# An antibody Fv against a Bacteroidota transcriptional regulator

The target was a transcriptional regulator from Bacteroidota, possibly a single domain of it. Its site comprised helical surfaces, a short loop and a little adjoining strand.

Target sequence: MGGESISQENLTGNTGIEKGYHCPGHDTLKLLAAKWNPLIFRMVYERPVRFSEMLRKLPGSNRQSLAVALKELEHAGMLHRVTVKLKPLHVEYTLTEKGSAMIEVYRQVYKADKLDKNAS

Starting Fv: VH: EVQLVESGGGLVQPGRSLRLSCTTSGFTFGRFDMSWFRQAPGKGLEWVGFIRGKAKGSTAEYAAFVKGRFTISRDDSRSIAYLQMTSLKPEDTAVYYCSRFSVPEGSWLYWGQGTLVTVSS VL: DILMTQTPLSLSVTPGQPASISCKSSQSLVKSNGETSLYWYLQKPGQSPQLLIYEAIFRASGVPERFSGSGSGTDFTLKIRRVEAEDVGVYYCMQGFQTSLTFGQGTKVEIK

Predicted structure:
């Protein structure tokens, strides 16, 4: 009893397969859109910045939410947390090469958002 | 806060030399391109030259009118840019501005207040 | 070098009235990535230049909405919808397309 094998996995549909469209860079886009992150990038672009300075300059922020945002940015490889000295403790955040590349992403988003307002 | 302060201007005779300094603070100096501009009294703005940041090799470019007479340099450890001017002419009389590039704007966003150079006998 | 030609060179405006400044480049300022390397600066009396408009149409931070830039290629316009006393000064267009940066001649705006 010969015959062709007819075993074929279902390669389409939703069962056991990720839902819908895959967007390259999805996790990065979510991170860049987080509430304080555009302003954090703008500050750190210029120079290393301390946590306390960010807290002062981001009205409506609090220690807990800012600390979470900075940890997420560090984990994603966007920032370095640098210990400048230990006594007294002085820690600064600097922009990585990956983080520096995000400045252009923010710039392009801003430019795209403004196109309709300037078309008249 | 980004700050740029030009110094070293003054009265100088034709044919002499003068070095201008642009002392900076509030940013990681070595990362950024720096430019010199000038403005003759009652005249328009004119680009003199710029020097690239450290990652781009700190190379300099000059306007055609200053080629061979001016040299732009930078000291990243002191956060200072320089304009060395030689063989000065009366037409070099101007207020000299330094400026820092800003990638988000794609342009020279930050300017110092300028230093006056007067070339006269 | 790219020649930048501004018109008019001088402009007297009644407060609250519109003003328009033209800048024309001797070649296209559109880069291969689609960006237009045209910039508008204002120099108020006794002050250093300040950036108003970057890439032909985008207002720099803190610039009032009454300022707008338009144009593409070689022909550009800066408009002030309602001129205020603080808008007096000299307006320059600048190209950043080439390494050798060049400015227009400037347009002096005065209140009459």
């Amino acid at each position: 009893m010969g015959g062709e094998s007819i075993s074929q996995e279902n390669l389409t549909g939703n069962t056991g397969i990720e839902k819908g469209y895959h967007c390259p860079g999805h996790d990065t886009l979510k991170l860049l859109a987080a509430k304080w992150n555009p302003l954090i990038f703008r500050m750190v672009y210029e120079r290393p910045v301390r946590f306390s300075e960010m807290l002062r300059k981001l009205p409506g922020s609090n220690r807990q939410s800012l600390a979470v945002a900075l940890k997420e940015l560090e984990h994603a490889g966007m920032l370095h947390r640098v210990t400048v000295k230990l006594k007294p403790l002085h820690v600064e955040y600097t922009l990585t090469e990956k983080g520096s590349a995000m400045i252009e992403v923010y710039r392009q988003v801003y430019k795209a958002d403004k196109l309709d307002k300037n078309a008249s | 806060e980004v700050q740029l302060v030009e110094s070293g201007g003054g009265l100088v005779q034709p044919g002499r030399s003068l070095r201008l300094s642009c002392t900076t603070s509030g940013f990681t100096f070595g990362r950024f391109d720096m430019s010199w501009f000038r403005q003759a009294p009652g005249k328009g703005l004119e680009w003199v030259g710029f020097i690239r940041g450290k990652a781009k090799g700190s190379t300099a470019e000059y306007a055609a009118f200053v080629k061979g007479r001016f040299t732009i340099s930078r000291d990243d450890s002191r956060s200072i840019a320089y304009l060395q001017m030689t063989s000065l002419k009366p037409e070099d009389t101007a207020v000299y501005y330094c400026s820092r590039f800003s990638v988000p704007e794609g342009s020279w966003l930050y300017w110092g207040q300028g230093t006056l150079v007067t070339v006269s006998s | 070098d790219i020649l930048m030609t501004q018109t008019p060179l001088s402009l007297s405006v009644t407060p609250g009235q519109p003003a328009s400044i033209s800048c024309k480049s001797s070649q296209s300022l559109v880069k291969s990535n689609g960006e237009t390397s045209l910039y508008w600066y204002l120099q108020k009396p006794g002050q250093s230049p300040q950036l108003l408009i970057y890439e032909a149409i985008f207002r720099a931070s803190g610039v009032p909405e009454r300022f707008s830039g338009s144009g593409s290629g070689t022909d550009f316009t800066l408009k002030i919808r309602r001129v205020e006393a603080e808008d007096v000064g000299v307006y320059y267009c600048m190209q950043g397309f080439q390494t050798s940066l060049t400015f227009g001649q400037g347009t002096k705006v005065e209140i009459k």

The structures and all effects on binding came from prediction, so they are informed guesses and not measurements. HC and LC mark the binder's heavy and light chains, and residues without either label belong to the target. Numbering is sequential along each chain and follows no antibody scheme.

In the starting model, CDR-H3 lay against Y45 and I103 and formed salt bridges with R42 and E46. LC E35 and LC E55 paired with R107 and K111, while LC F58 rested against K111 and K114. Each candidate was made from the best design so far and compared with it.

## The HC loops around Y45 and E46

The first candidate combined HC R31L with HC V103W and was computed to be unfavorable. HC R31 had only grazed the target, whereas HC V103 had nestled against Y45 and I103, with a backbone hydrogen bond to Y45. The candidate could not be placed reliably. Tryptophan may have been too bulky, but neither mutation was tested alone.

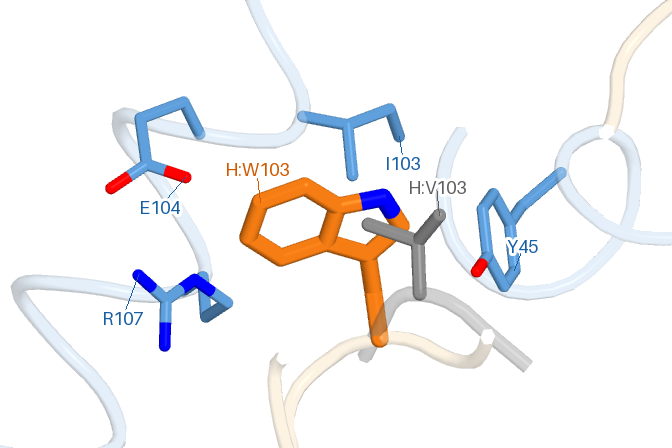
HC V103W near target Y45, I103, E104 and R107, with the old side chain gray, the new one orange and the target's residues blue. Only one of the repeated predictions is pictured each time, with dashes for its possible hydrogen bonds; a bond that most other predictions lack is treated as absent in the text.

HC F101K together with HC P104F was computed to be favorable, and both were kept. HC position 101 had no lasting target contact with either residue. The proline had touched Y45 and I103 and hydrogen-bonded to R107 through its backbone; in a shifted pose, the phenylalanine lay against R42, I103, Y106 and R107. Broader packing plausibly helped, although the paired mutations could not be separated.

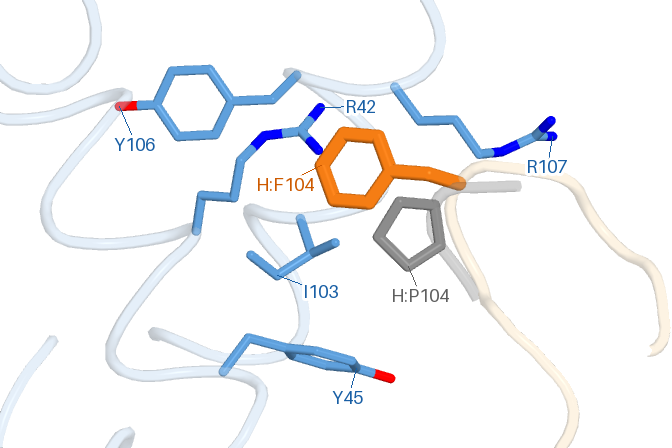
HC P104F with target R42, Y45, I103, Y106 and R107.

On its own, HC R100H was computed to be unfavorable. The arginine had formed a salt bridge with E46, which histidine hardly reached. Being shorter and mostly uncharged, histidine was probably a poor partner for that carboxylate.

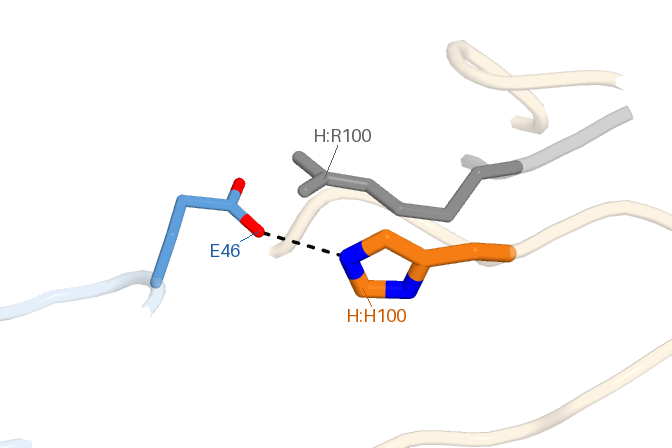
HC R100H beside target E46.

A strongly unfavorable result was computed for HC R100L with HC F104H. No dependable pose emerged. Leucine could not replace the salt bridge to E46, and histidine offered a smaller, more polar ring to I103 and Y106, so either mutation could have contributed.

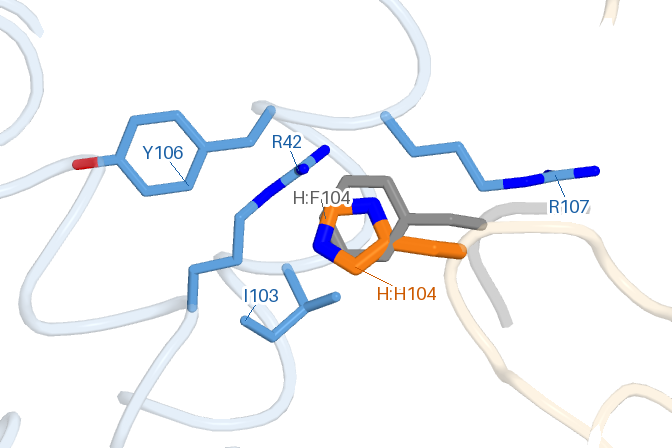
HC F104H with target R42, I103, Y106 and R107.

## The LC loops and the flanks of the HC

The pair HC F27N and LC E55Y was computed to be strongly unfavorable. HC F27 had only brushed E46 and R47, while LC E55 had formed salt bridges with R107 and K111. Losing that acid was a plausible cause, but the candidate's placement was uncertain, and HC F27N may also have mattered.

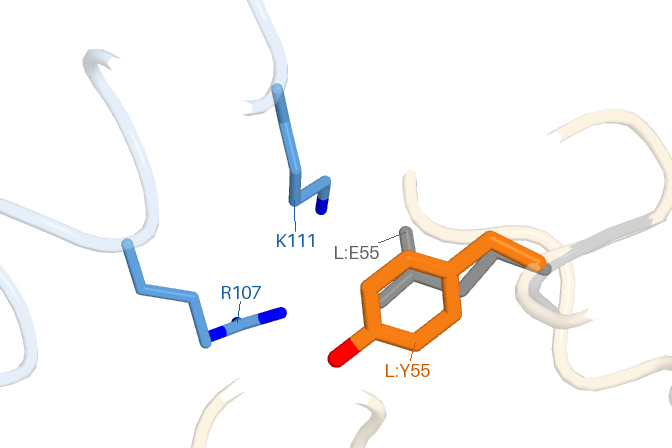
LC E55Y near target R107 and K111, with the variant laid onto the earlier design's pose.

LC K31R was computed to be neutral and was not kept. Neither basic side chain at this CDR-L1 position held a contact with the target.

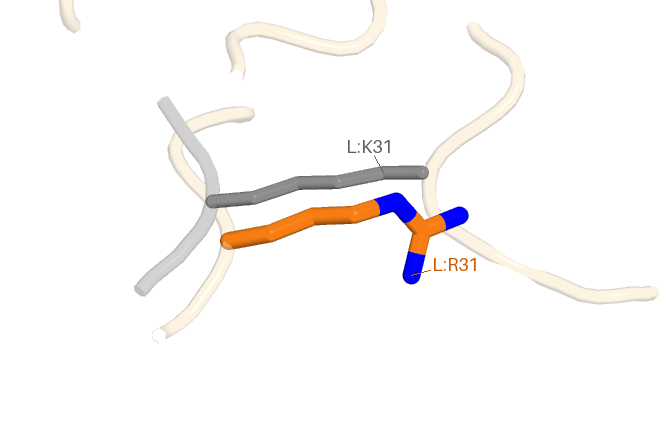
LC K31R, with no target residue close enough to be drawn.

Combining HC Y110W with LC R59D was computed to be favorable, giving a new best design so far. At the end of CDR-H3, the larger tryptophan rested against E46, which tyrosine had only skimmed. The backbone hydrogen bond of LC position 59 moved from K114 to Y110. As the pose shifted, HC R100, HC S102 and HC V103 gained hydrogen bonds to E46, while HC T28 lost its own. Closer enclosure of E46 may explain the gain.

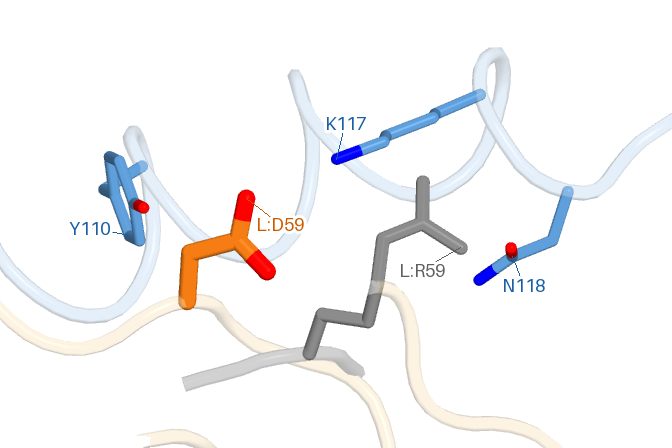
LC R59D with target Y110, K117 and N118.

The charge reversal LC E35K was computed to be unfavorable. The glutamate had paired with R107 and K111, despite lying near the acidic E104. Lysine put a positive charge beside those basic residues instead, and a new salt bridge between LC D59 and K114 apparently did not compensate.

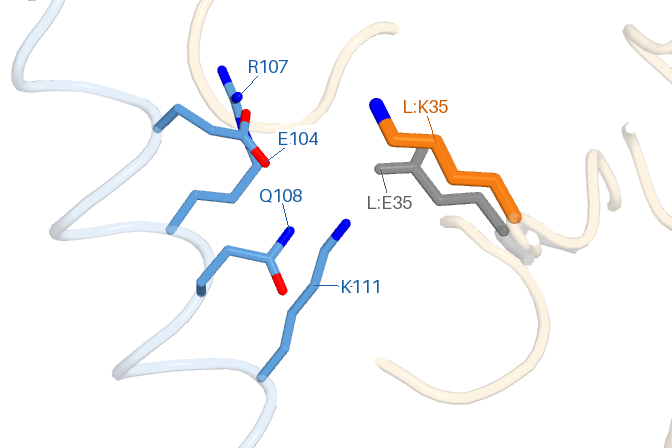
LC E35K among target E104, R107, Q108 and K111.

## CDR-H3 and the LC framework

HC V103R was computed to be favorable and was carried forward. Valine had touched E46 and I103. Arginine kept the backbone hydrogen bond to E46, added one to R107, and lay along Y45 while bonding to its backbone. Its reach and polar tip probably outweighed the loss, in this model, of the LC E55 salt bridges and the bond from LC D59 to Y110.

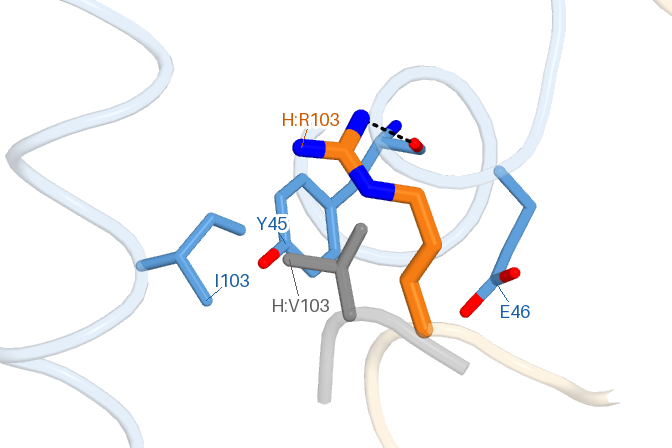
HC V103R with target Y45, E46 and I103.

The framework mutation LC Y54W was computed to be favorable and joined the best design so far. Tyrosine had scarcely met Y110, whereas tryptophan lay against both Y110 and K111, suggesting that the larger ring filled spare room. HC R103 also left Y45 to contact I103 and hydrogen-bond to S100, and HC R31 bonded to the backbone of L95.

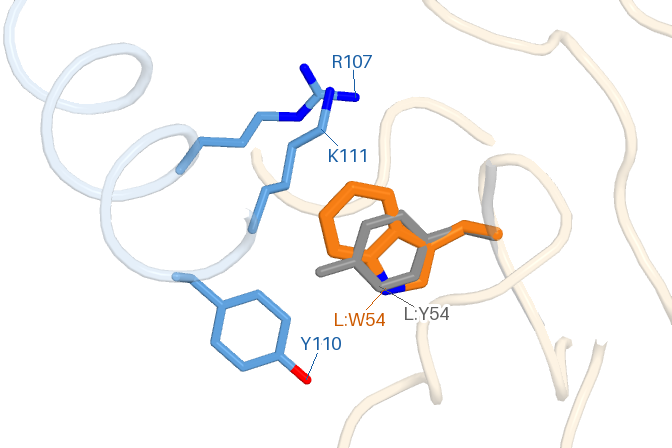
LC Y54W with target R107, Y110 and K111, with the old binder laid onto the new pose.

## CDR-H1, CDR-H3 and CDR-L2

For HC G26D with HC E105K, the computed effect was strongly unfavorable. HC position 26 stayed at the fringe of the loop around R47 and P48. HC E105 had sat near the like-charged E46, but lysine found no stable partner there. The LC also lost contacts with R42, K117 and N118, hinting at a disturbance beyond the mutated residues.

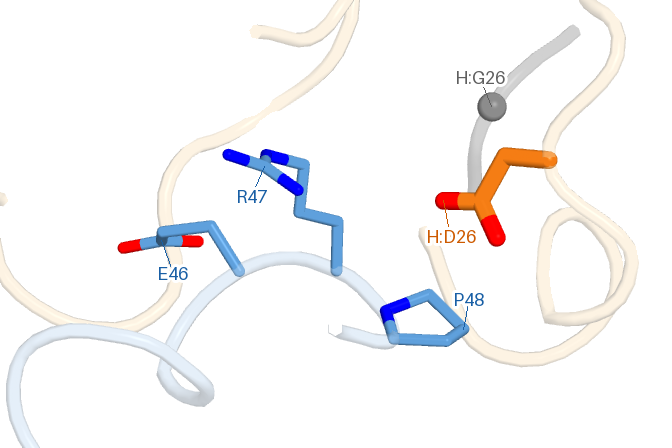
HC G26D near target E46, R47 and P48.

The reversion LC D59R was computed to make little difference, so aspartate stayed. By this stage LC D59 had a backbone hydrogen bond to Y110 and a salt bridge with K117, and arginine kept neither. Those contacts therefore seemed dispensable, suggesting that HC Y110W had mattered more in the earlier pair.

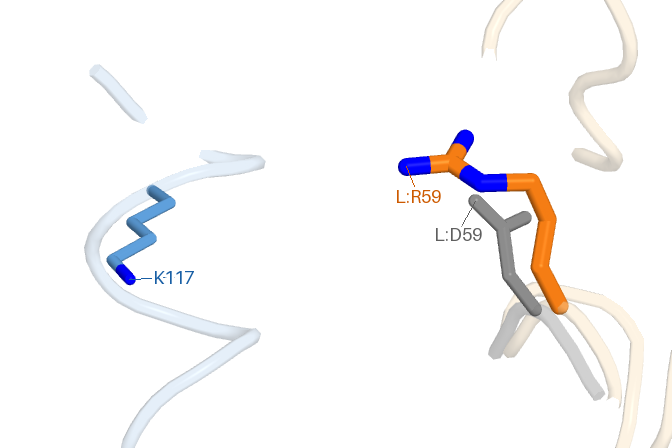
LC D59R beside target K117.

HC S102L with LC F58Q was computed to be strongly unfavorable. The serine had hydrogen-bonded to E46, and the phenylalanine had covered Y110, K111 and K114. Leucine lacks the hydroxyl and glutamine the ring, but the pose was too uncertain to show which loss mattered.

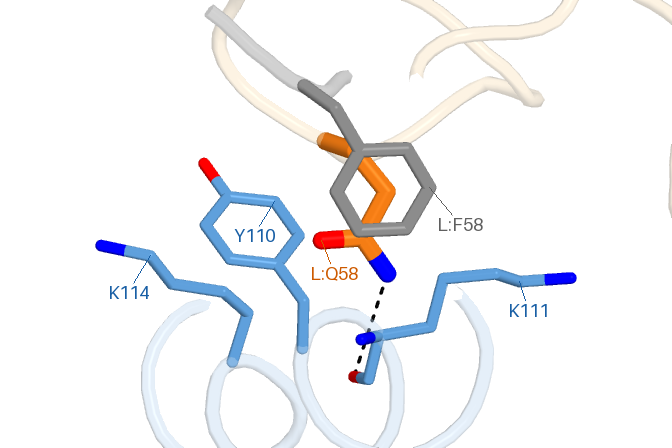
LC F58Q with target Y110, K111 and K114.

An unfavorable effect was computed for HC F27L. Phenylalanine had lightly touched E46, R47 and P48; leucine made similarly faint contact with P48, V82, V84 and E92, and LC S61 lost its hydrogen bond to R42. These contacts explained little, though the ring may have supported the shape of CDR-H1.

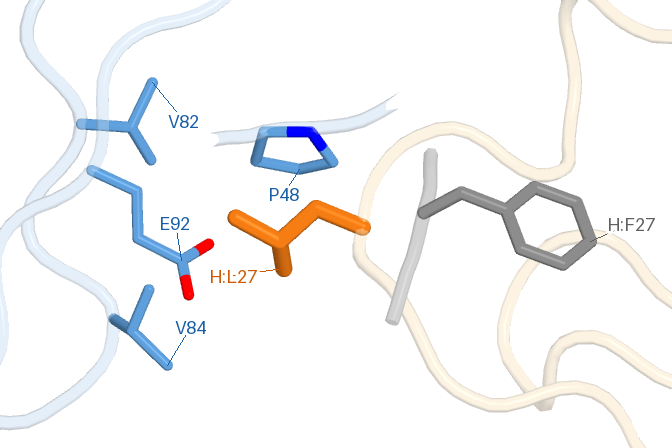
HC F27L near target P48, V82, V84 and E92, with the old binder laid onto the new pose.

HC E105R alone was computed to be strongly unfavorable. Although it removed the like charge near E46, arginine only grazed R107, and CDR-L2 lost contacts with Y110 and N118. Together with the earlier lysine candidate, this suggested that a positive charge fitted poorly here, perhaps because the surrounding target surface was largely basic.

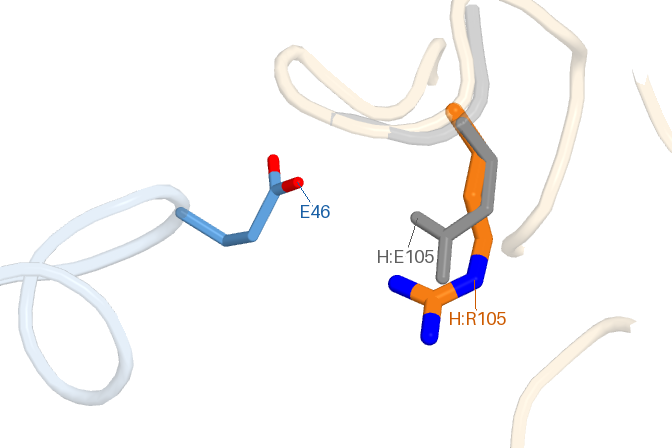
HC E105R near target E46.

With LC I57P, the computed outcome was essentially unchanged, and isoleucine was retained. It had touched N118 and hydrogen-bonded to it through the backbone, whereas proline made only glancing contact. This edge of the site appeared to contribute little.

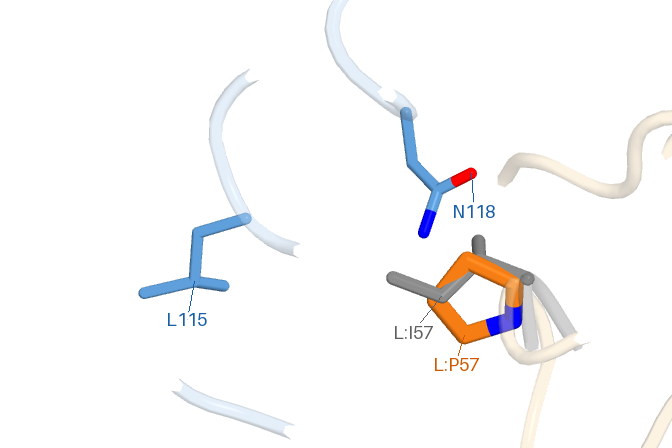
LC I57P with target L115 and N118.

HC R31I plus LC D59F was computed to be about neutral and was not adopted. Isoleucine gave up the hydrogen bond to the L95 backbone. Phenylalanine kept the backbone bond to Y110 but lost the K117 salt bridge, again suggesting a tolerant position.

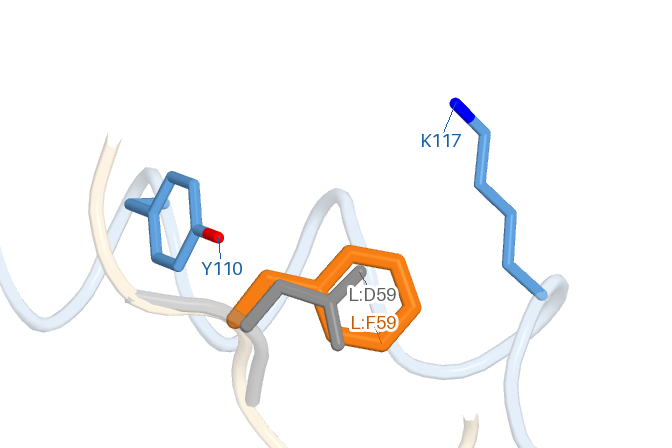
LC D59F with target Y110 and K117.

## The whole interface

The best design overall carried HC F101K, HC V103R, HC P104F, HC Y110W, LC Y54W and LC R59D. It was computed to be far more favorable than the start, with a confidently predicted interface in which LC E55 again paired with R107 and K111.

Final Fv: VH: EVQLVESGGGLVQPGRSLRLSCTTSGFTFGRFDMSWFRQAPGKGLEWVGFIRGKAKGSTAEYAAFVKGRFTISRDDSRSIAYLQMTSLKPEDTAVYYCSRKSRFEGSWLWWGQGTLVTVSS VL: DILMTQTPLSLSVTPGQPASISCKSSQSLVKSNGETSLYWYLQKPGQSPQLLIWEAIFDASGVPERFSGSGSGTDFTLKIRRVEAEDVGVYYCMQGFQTSLTFGQGTKVEIK

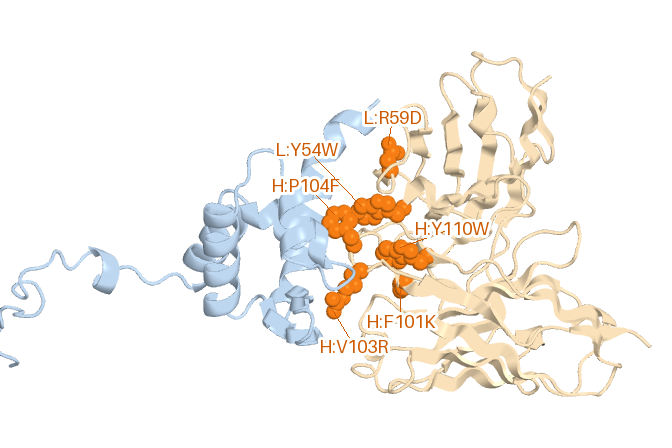
The final complex, with the target pale blue, the binder pale orange and the side chains that differ from the start as orange spheres.

## What the target wants from a binder

The predictions favored surrounding E46 with a salt bridge from HC R100, hydrogen bonds from HC S102 and the CDR-H3 backbone, and a large ring at HC W110. Along the neighboring helix, they favored a long, hydrogen-bonding arginine at HC position 103, reaching S100 and I103. Aromatic side chains covered the surface around Y110: HC F104 also met Y45, Y106 and R107, while LC W54 and LC F58 lay against K111. The acids LC E35 and LC E55 complemented R107 and K111.

Single mutations supported HC R100, HC R103, LC E35 and LC W54 most directly; HC S102, HC F104, HC W110, LC E55 and LC F58 were only tested in pairs. The predictions argued against a positive charge at HC position 105 or LC position 35, and against replacing HC R100 or HC F27. LC positions 31, 57 and 59, and probably HC position 31, tolerated the changes tried.